# Design review: a minibinder against a bacterial nucleotidyltransferase domain-containing protein

The starting design was a 75-residue helical minibinder that sat against a helical surface of a bacterial nucleotidyltransferase domain-containing protein. All structures and binding effects described here were computed, and none is an experimental result.

Target sequence: MDECEKDSCRTSLKPELLSKLAHIASEHQDVWALYLFGSHAKGKATEQSDIDLGVLFNPTLNEEQVWSLRLQLADRFSTVGSPRQVDLVVMGEDLDLSFRILRQGIKLYVKNHDEVCSREATLASMYYDFKPFLDAYLRSVAKGFRAVG

Starting binder sequence: SPRIRRLLEELIEAVENAEPDEREEAVEEAFEEYMRRNGGGSPVARLILALILEVFRKFSPEHVIEFLREFIRVV

Backbone model:
Amino acid sequence: MDECEKDSCRTSLKPELLSKLAHIASEHQDVWALYLFGSHAKGKATEQSDIDLGVLFNPTLNEEQVWSLRLQLADRFSTVGSPRQVDLVVMGEDLDLSFRILRQGIKLYVKNHDEVCSREATLASMYYDFKPFLDAYLRSVAKGFRAVG
Amino acid sequence: SPRIRRLLEELIEAVENAEPDEREEAVEEAFEEYMRRNGGGSPVARLILALILEVFRKFSPEHVIEFLREFIRVV
Repeated sequence: MDECEKDSCRTSLKPELLSKLAHIASEHQDVWALYLFGSHAKGKATEQSDIDLGVLFNPTLNEEQVWSLRLQLADRFSTVGSPRQVDLVVMGEDLDLSFRILRQGIKLYVKNHDEVCSREATLASMYYDFKPFLDAYLRSVAKGFRAVG
Repeated sequence: SPRIRRLLEELIEAVENAEPDEREEAVEEAFEEYMRRNGGGSPVARLILALILEVFRKFSPEHVIEFLREFIRVV
């Protein structure tokens, strides 16, 4: 909540809506952080623009727990965000997107500052470890390798 | 990362020792063995595997070694 009151929190979304999203996140013990990203975070959204949210979960959750929580949160966020669509991504599943959210997103909710900062640092480190391989792959694709059977 | 380099070297060896139609399976088996030796794979190692498997789907098996060698250069 406090992170959204800075100058960087100038979004097209009403403060009441942001508070409702943060409150939903705070009700789930395994939600460590909630981020707004995309056009609304940049102040460039229209009224019809999707609400793009990232969620950071307790890193000890298994895949089944993450999947279940994602569905629950997506349903609750969609109800509050209606008529806008809400797109929810889980931090860590796409490292490039996760890193962009860490750099450019607005934190709507943080459960524990030190634990979240430590986890965010871990995600950034994983991104830096993976990015050279992603770049090498994309360079090879750009060279126009052909599937010659 | 010395562990990622070792993984990539083992994947290259697995591909070189396999017939073209067996290379994807050889990569998967070598990766699973790597995971057992290292107490489970790291998230980064799993993402690298996903890129390699995408090479099998989008390109010919003969290009897989070229991608793996490019990965070795950036490790």

The binder's helix 3 ran along a hydrophobic strip, with P43, V44 and L47 near target L95, M126 and F130, and I48, L51, E54 and V55 continuing past target F133 to Y137. F59, in the following loop, met target V141 and F145. On helix 4, F67, F71 and V74 lay along target residues from P132 to F145, while binder I4 and V75 also touched target F133.

## Helices 3 and 4 along target F133 and Y137

The first mutant combined I48→W and E54→T and ranked far worse than the start. Binder I48 had rested against target F133, and E54 against target Y137, but the mutant could not be placed reliably. Tryptophan may have been too bulky beside F133, although the two changes were not separated.

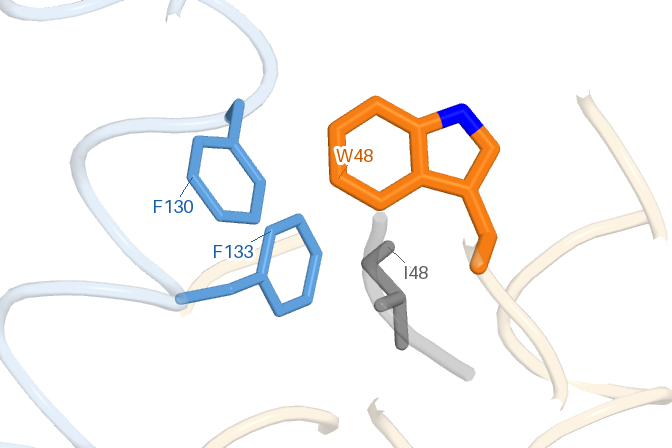
I48→W laid onto the earlier design's pose, with the old side chain in gray, the new one in orange and target F130 and F133 in blue. Dashes in these pictures mark polar contacts in a single prediction; a bond that most other predictions lack is treated as absent in the text.

P43→V with F67→L gave a predicted gain, and both changes were carried forward as the current lead. Valine kept the proline's contact with target M126. Leucine stayed on target Y137 but gave up S140 and F145, and binder V55 lost touch with Y137. The contacts did not explain the gain, and neither change could be credited alone.

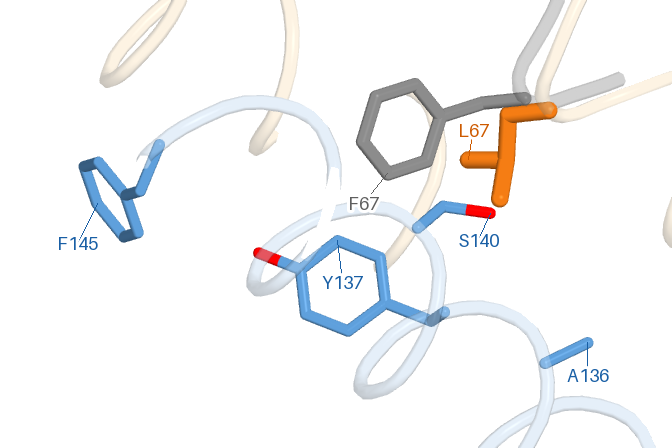
F67→L beside target A136, Y137, S140 and F145.

E54→D left computed binding about level and was not kept. In the current lead, the glutamate lay against target Y137 and hydrogen-bonded to it. Aspartate did both as well, suggesting that a carboxylate on a side chain one carbon shorter could still reach the tyrosine.

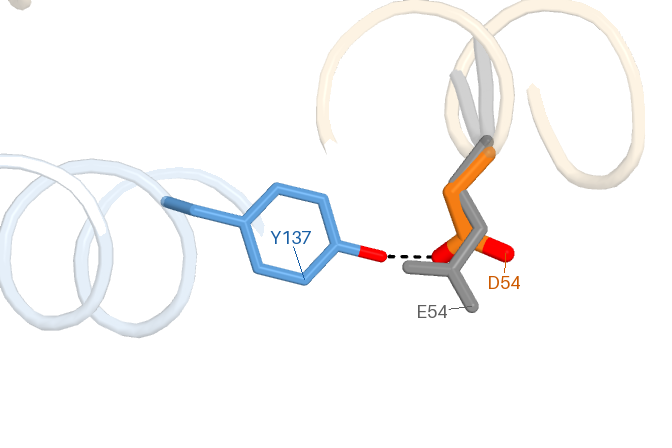
E54→D next to target Y137.

Pairing F59→V with F71→V brought a large predicted loss. Binder F59 had covered target V141 and F145, while F71 had spanned target F133, A136 and Y137. With valines in their place, no dependable binding arrangement emerged. Lost hydrophobic surface was a plausible cause, though either position could have been responsible.

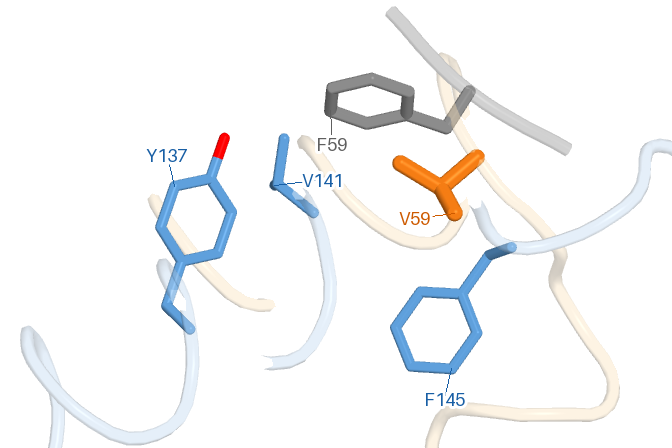
F59→V with target Y137, V141 and F145.

The E70→R mutant ranked about the same as the current lead, which stayed in place. This helix 4 glutamate had only grazed target A136 and S140, whereas arginine formed a hydrogen bond to S140. A bond at the rim of an interface competes with water, which may be why it added so little.

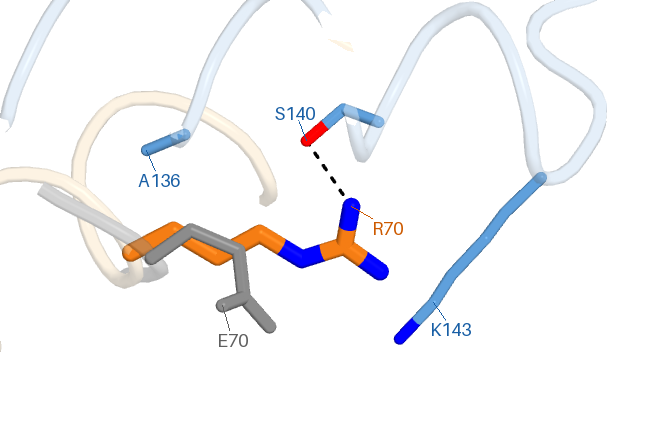
E70→R near target A136, S140 and K143.

L67→K was predicted to destabilize the complex severely. The leucine had leaned on target Y137, and the lysine mutant had no well-defined position on the target. Since both phenylalanine and leucine had been accommodated here, the likely problem was the cost of burying a charge against an aromatic surface.

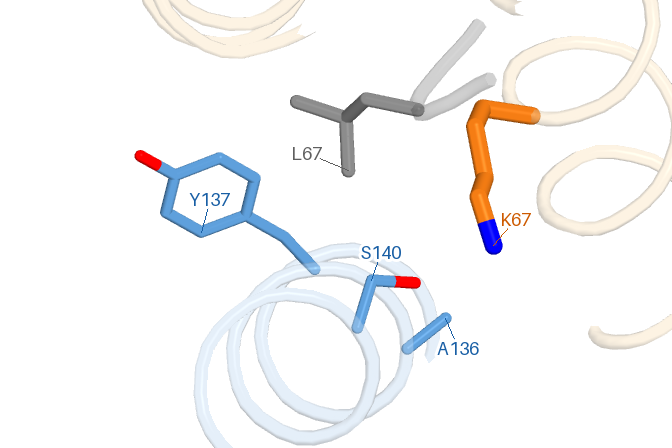
L67→K beside target A136, Y137 and S140.

With E54→K, predicted binding hardly moved, and the glutamate was retained. Lysine lost the hydrogen bond to target Y137 but still lay against that residue. Taken with the aspartate result, this suggested that neither the bond nor the sign of the charge mattered much at binder position 54.

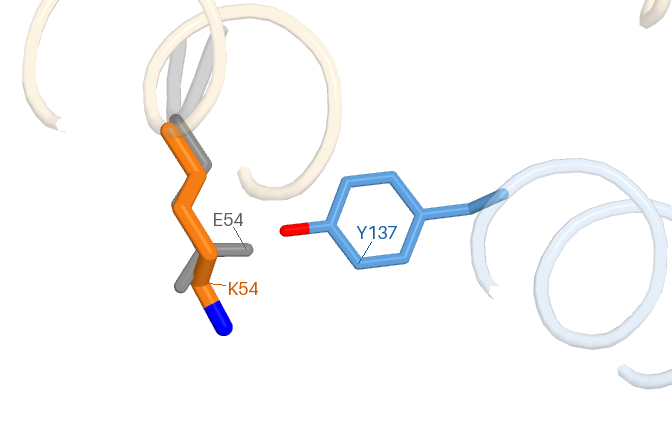
E54→K alongside target Y137.

## Helix 1, the loops and the rim

L8→I made no appreciable difference to the ranking and was not adopted. On helix 1, leucine had only brushed target F133, and isoleucine made firmer contact. Binder F71 meanwhile lost its contact with target Y137, so the two shifts may have offset each other.

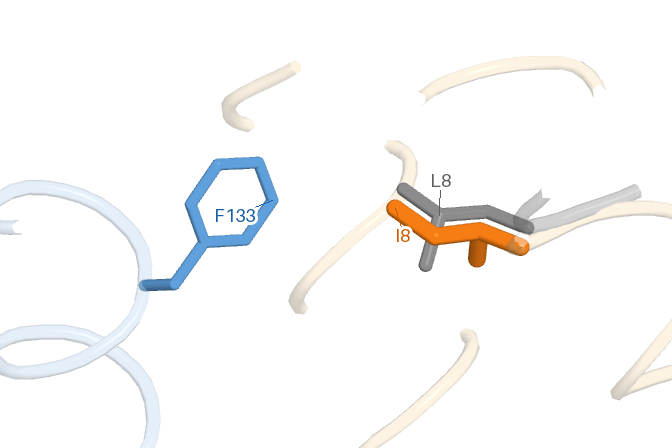
L8→I next to target F133.

A mutant carrying R57→A and E62→Q also ranked level with the current lead and was set aside. Neither binder position had a lasting contact with the target before or after the change. That was consistent with these charges contributing little to the interface as it then sat.

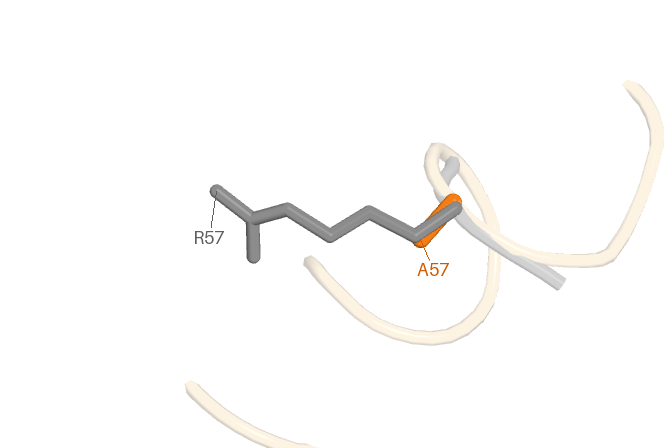
R57→A, with no target residue close enough to be drawn.

V75→A produced neither a predicted gain nor a loss, so valine stayed. The binder's terminal residue touched target F133 with either side chain. A methyl group appeared to be enough at this edge of the hydrophobic cluster.

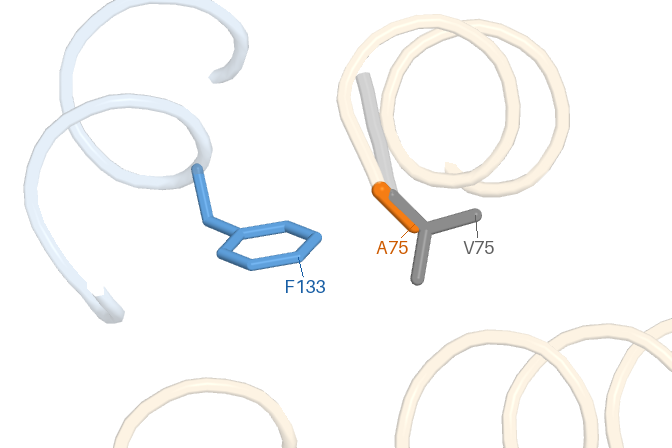
V75→A beside target F133.

When F59→I was combined with E70→W, computed binding went down sharply. Binder F59 had been seated on target V141 and F145, and E70 had skimmed target A136 and S140. The mutant's placement was too uncertain to assign new contacts. Removing the loop's aromatic ring, adding a bulky one at the rim, or both could have been responsible.

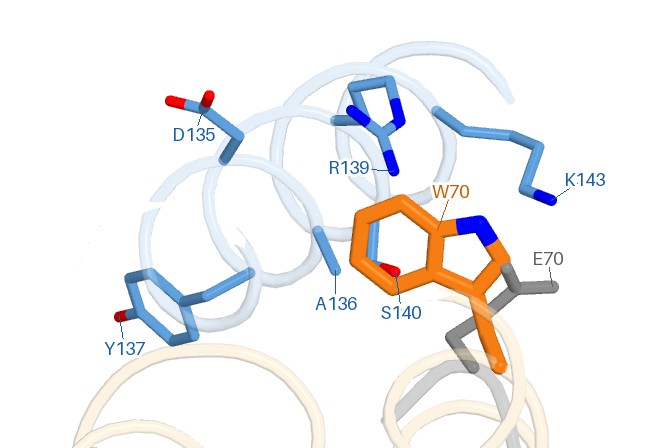
E70→W laid onto the earlier design's pose, with target D135, A136, Y137, R139, S140 and K143.

## Target F130, F133 and the E93–L95 segment

F71→A ranked about even with the current lead and was not carried forward. Alanine kept contact with target F133 but no longer reached A136 or Y137. Around it, binder L8 and I52 settled against F133 and V55 against Y137, while binder I4, L51 and E54 lost contact with target F133, L134 and Y137, respectively. This repacking may have compensated for the missing ring.

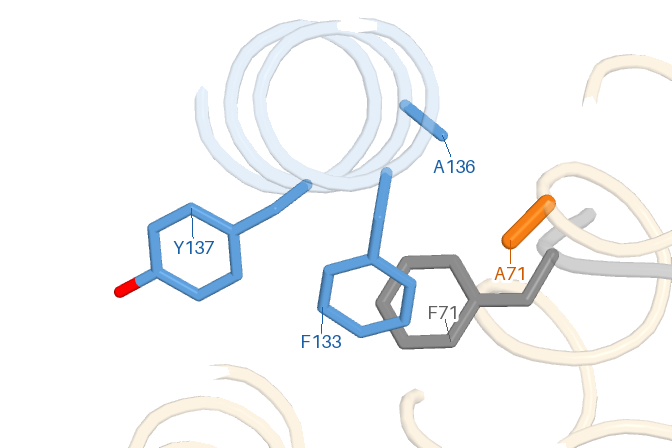
F71→A with target F133, A136 and Y137.

Together, V44→W and I48→W were predicted to diminish binding greatly. Binder V44 had fitted against target M126, D129 and F130, and I48 against F133. No credible docked arrangement was found for the mutant. Two tryptophans a helical turn apart probably overfilled this face of helix 3, though their separate effects were unknown.

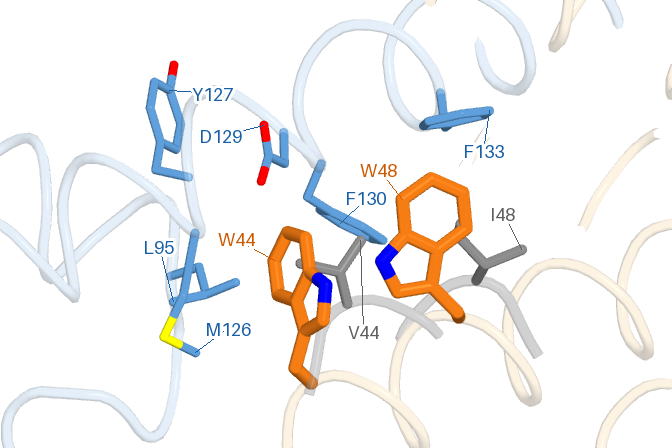
V44→W and I48→W among target L95, M126, Y127, D129, F130 and F133.

Together, L47→Q and F71→L were predicted to boost binding, and this mutant became the current lead. Glutamine preserved the leucine's contacts with target L95 and F130, added D94, and hydrogen-bonded to the backbone of target E93 and L95. Binder V43 also reached L95, while L71 kept only target F133. An amide can satisfy backbone groups left free where a loop enters a helix, which offered a plausible explanation, but the effect of each change was not isolated.

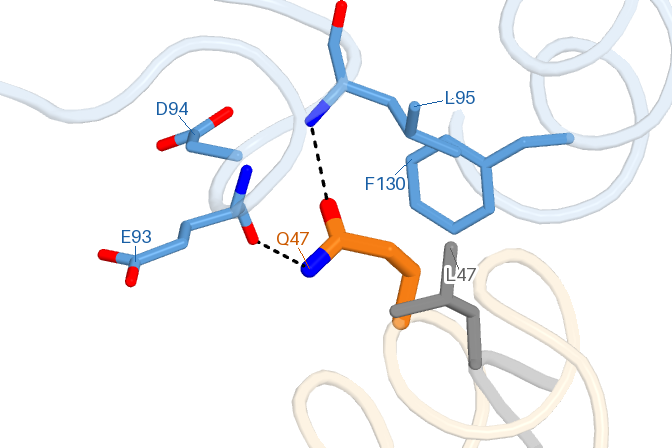
L47→Q beside target E93, D94, L95 and F130.

## Helix 4 and the loop facing the target's C-terminal tail

F59→V with V74→W ranked far worse than the current lead. Binder F59 had contacted target V141, F145 and R146, whereas valine scarcely reached V141. The hydrogen bonds from binder K58 to the target V148 backbone, and from binder S60 and H63 to the target R146 backbone, disappeared too. At position 74, tryptophan kept target P132 but lost F133. A new salt bridge from binder E70 to target R139 and a contact from binder V55 to target Y137 did not compensate. The ring at 59 may have helped hold the target's tail in place, although the tryptophan could have shared the blame.

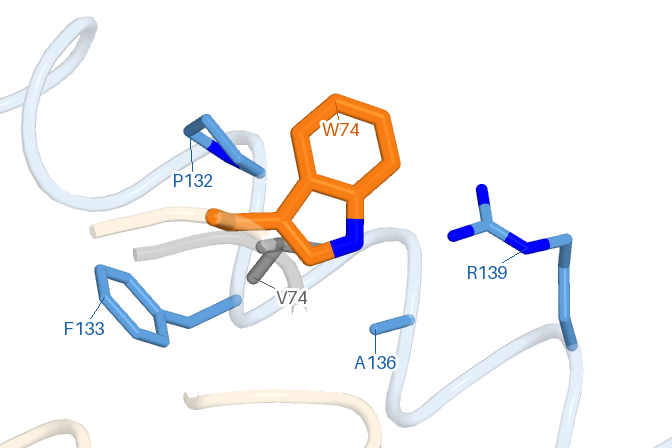
V74→W near target P132, F133, A136 and R139.

L71→I caused a large predicted loss. Both isomers touched target F133, so the local contact did not explain it. Farther away, binder K58 lost its backbone bond to target V148, F59 lost target R146, and L67 lost target F145, while V55 gained target Y137. Isoleucine branches next to the backbone, which may have shifted helix 4 and loosened the tail contacts. That reading fitted the earlier tolerance of phenylalanine and alanine here, and the loss in the mutant containing valine, which branches the same way.

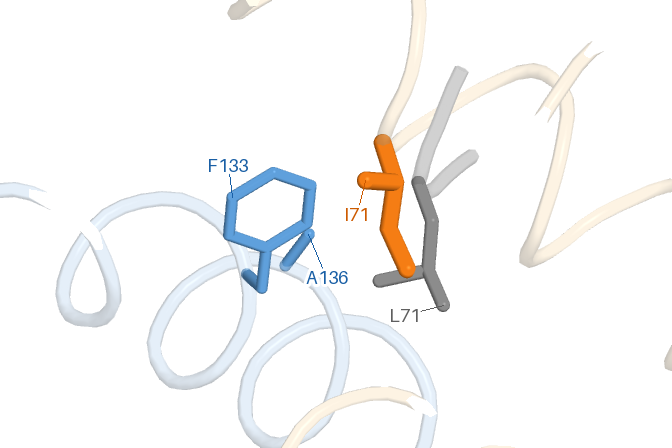
L71→I next to target F133 and A136.

## Helix 3 and its adjoining loop

Computed binding fell steeply with I48→F. The isoleucine had nestled against target F130 and F133, and the mutant could not be docked with any certainty. This single change echoed both mutants containing tryptophan at 48, suggesting that the space beside the target's rings suited an aliphatic side chain but was too tight for another aromatic one.

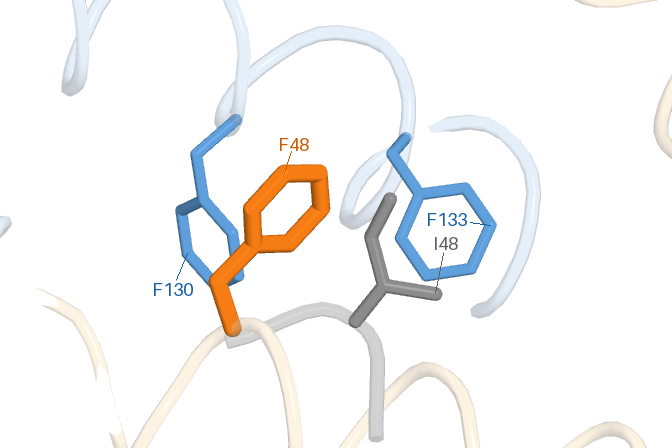
I48→F with target F130 and F133.

Q47→N was predicted to stabilize the complex and was taken into the current lead. Asparagine kept the hydrogen bonds to the backbone of target E93 and L95, along with the contacts to L95 and F130, and gave up only D94. No added contact accounted for the gain. The shorter side chain may have presented the same amide with less flexibility to lose on binding.

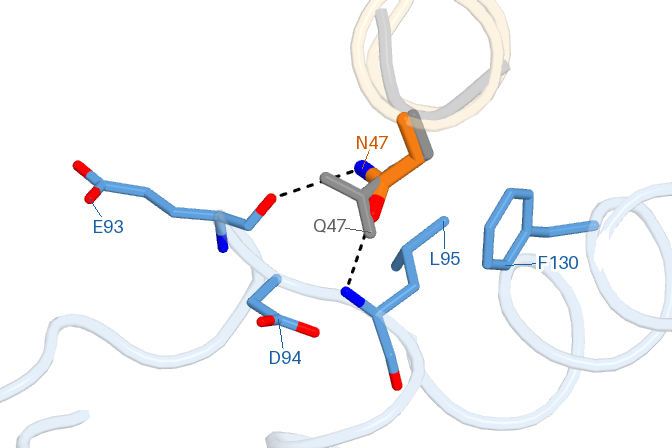
Q47→N beside target E93, D94, L95 and F130.

The mutant with F59→L and E62→W ranked worse and was dropped. Leucine held on to target V141 but not F145 or R146. Binder E62 had by now formed a salt bridge with target R146, and tryptophan made no consistent contact in its place. Binder V55 also lost target F145, and the backbone bonds from binder K58 and S60 to target V148 and R146 were gone. Either change could have weakened the hold on the tail.

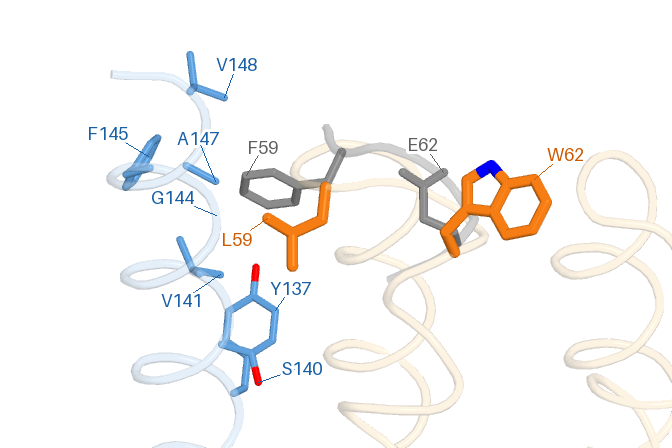
F59→L and E62→W with target Y137, S140, V141, G144, F145, A147 and V148.

## The whole interface

The best design was the Q47→N mutant, which ranked far better than the start and had a confidently predicted interface. Relative to the starting design, it carried P43→V, L47→N, F67→L and F71→L.

Final binder sequence: SPRIRRLLEELIEAVENAEPDEREEAVEEAFEEYMRRNGGGSVVARNILALILEVFRKFSPEHVIELLRELIRVV

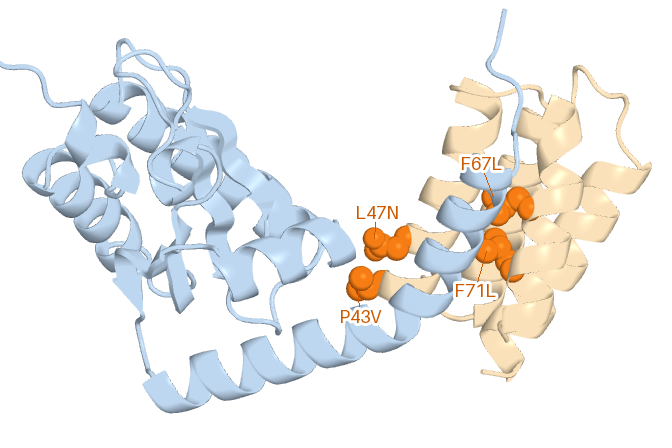
The whole final complex, with the target in pale blue, the binder in pale orange and the side chains that differ from the start as orange spheres.

The predictions favored a largely aliphatic binder surface against the target's aromatic strip of F130, F133 and Y137. Binder V44, I48, L51, L67 and L71 formed its center, with I4, V43, V74 and V75 around it. At one end, they favored a short amide at binder position 47, able to hydrogen-bond to the backbone of target E93 and L95, with asparagine ranking above glutamine. Nearby, binder R46 formed a salt bridge with target E63, though its contribution was untested.

At the other end, the favored arrangement kept binder F59 against target V141, F145 and R146. Binder K58, S60 and H63 bonded to the backbone of the target's tail, and binder E62 paired with target R146. Every mutant that replaced F59 ranked worse, although each carried a second change.

The predictions argued against aromatic bulk at binder position 48, lysine at 67 and isoleucine at 71, and less directly against removing the ring at 59. They were largely indifferent to the single changes at 8, 54, 70 and 75. Overall, they favored moderately sized hydrophobic side chains in the middle of the interface and hydrogen bonds to the target's backbone at both ends.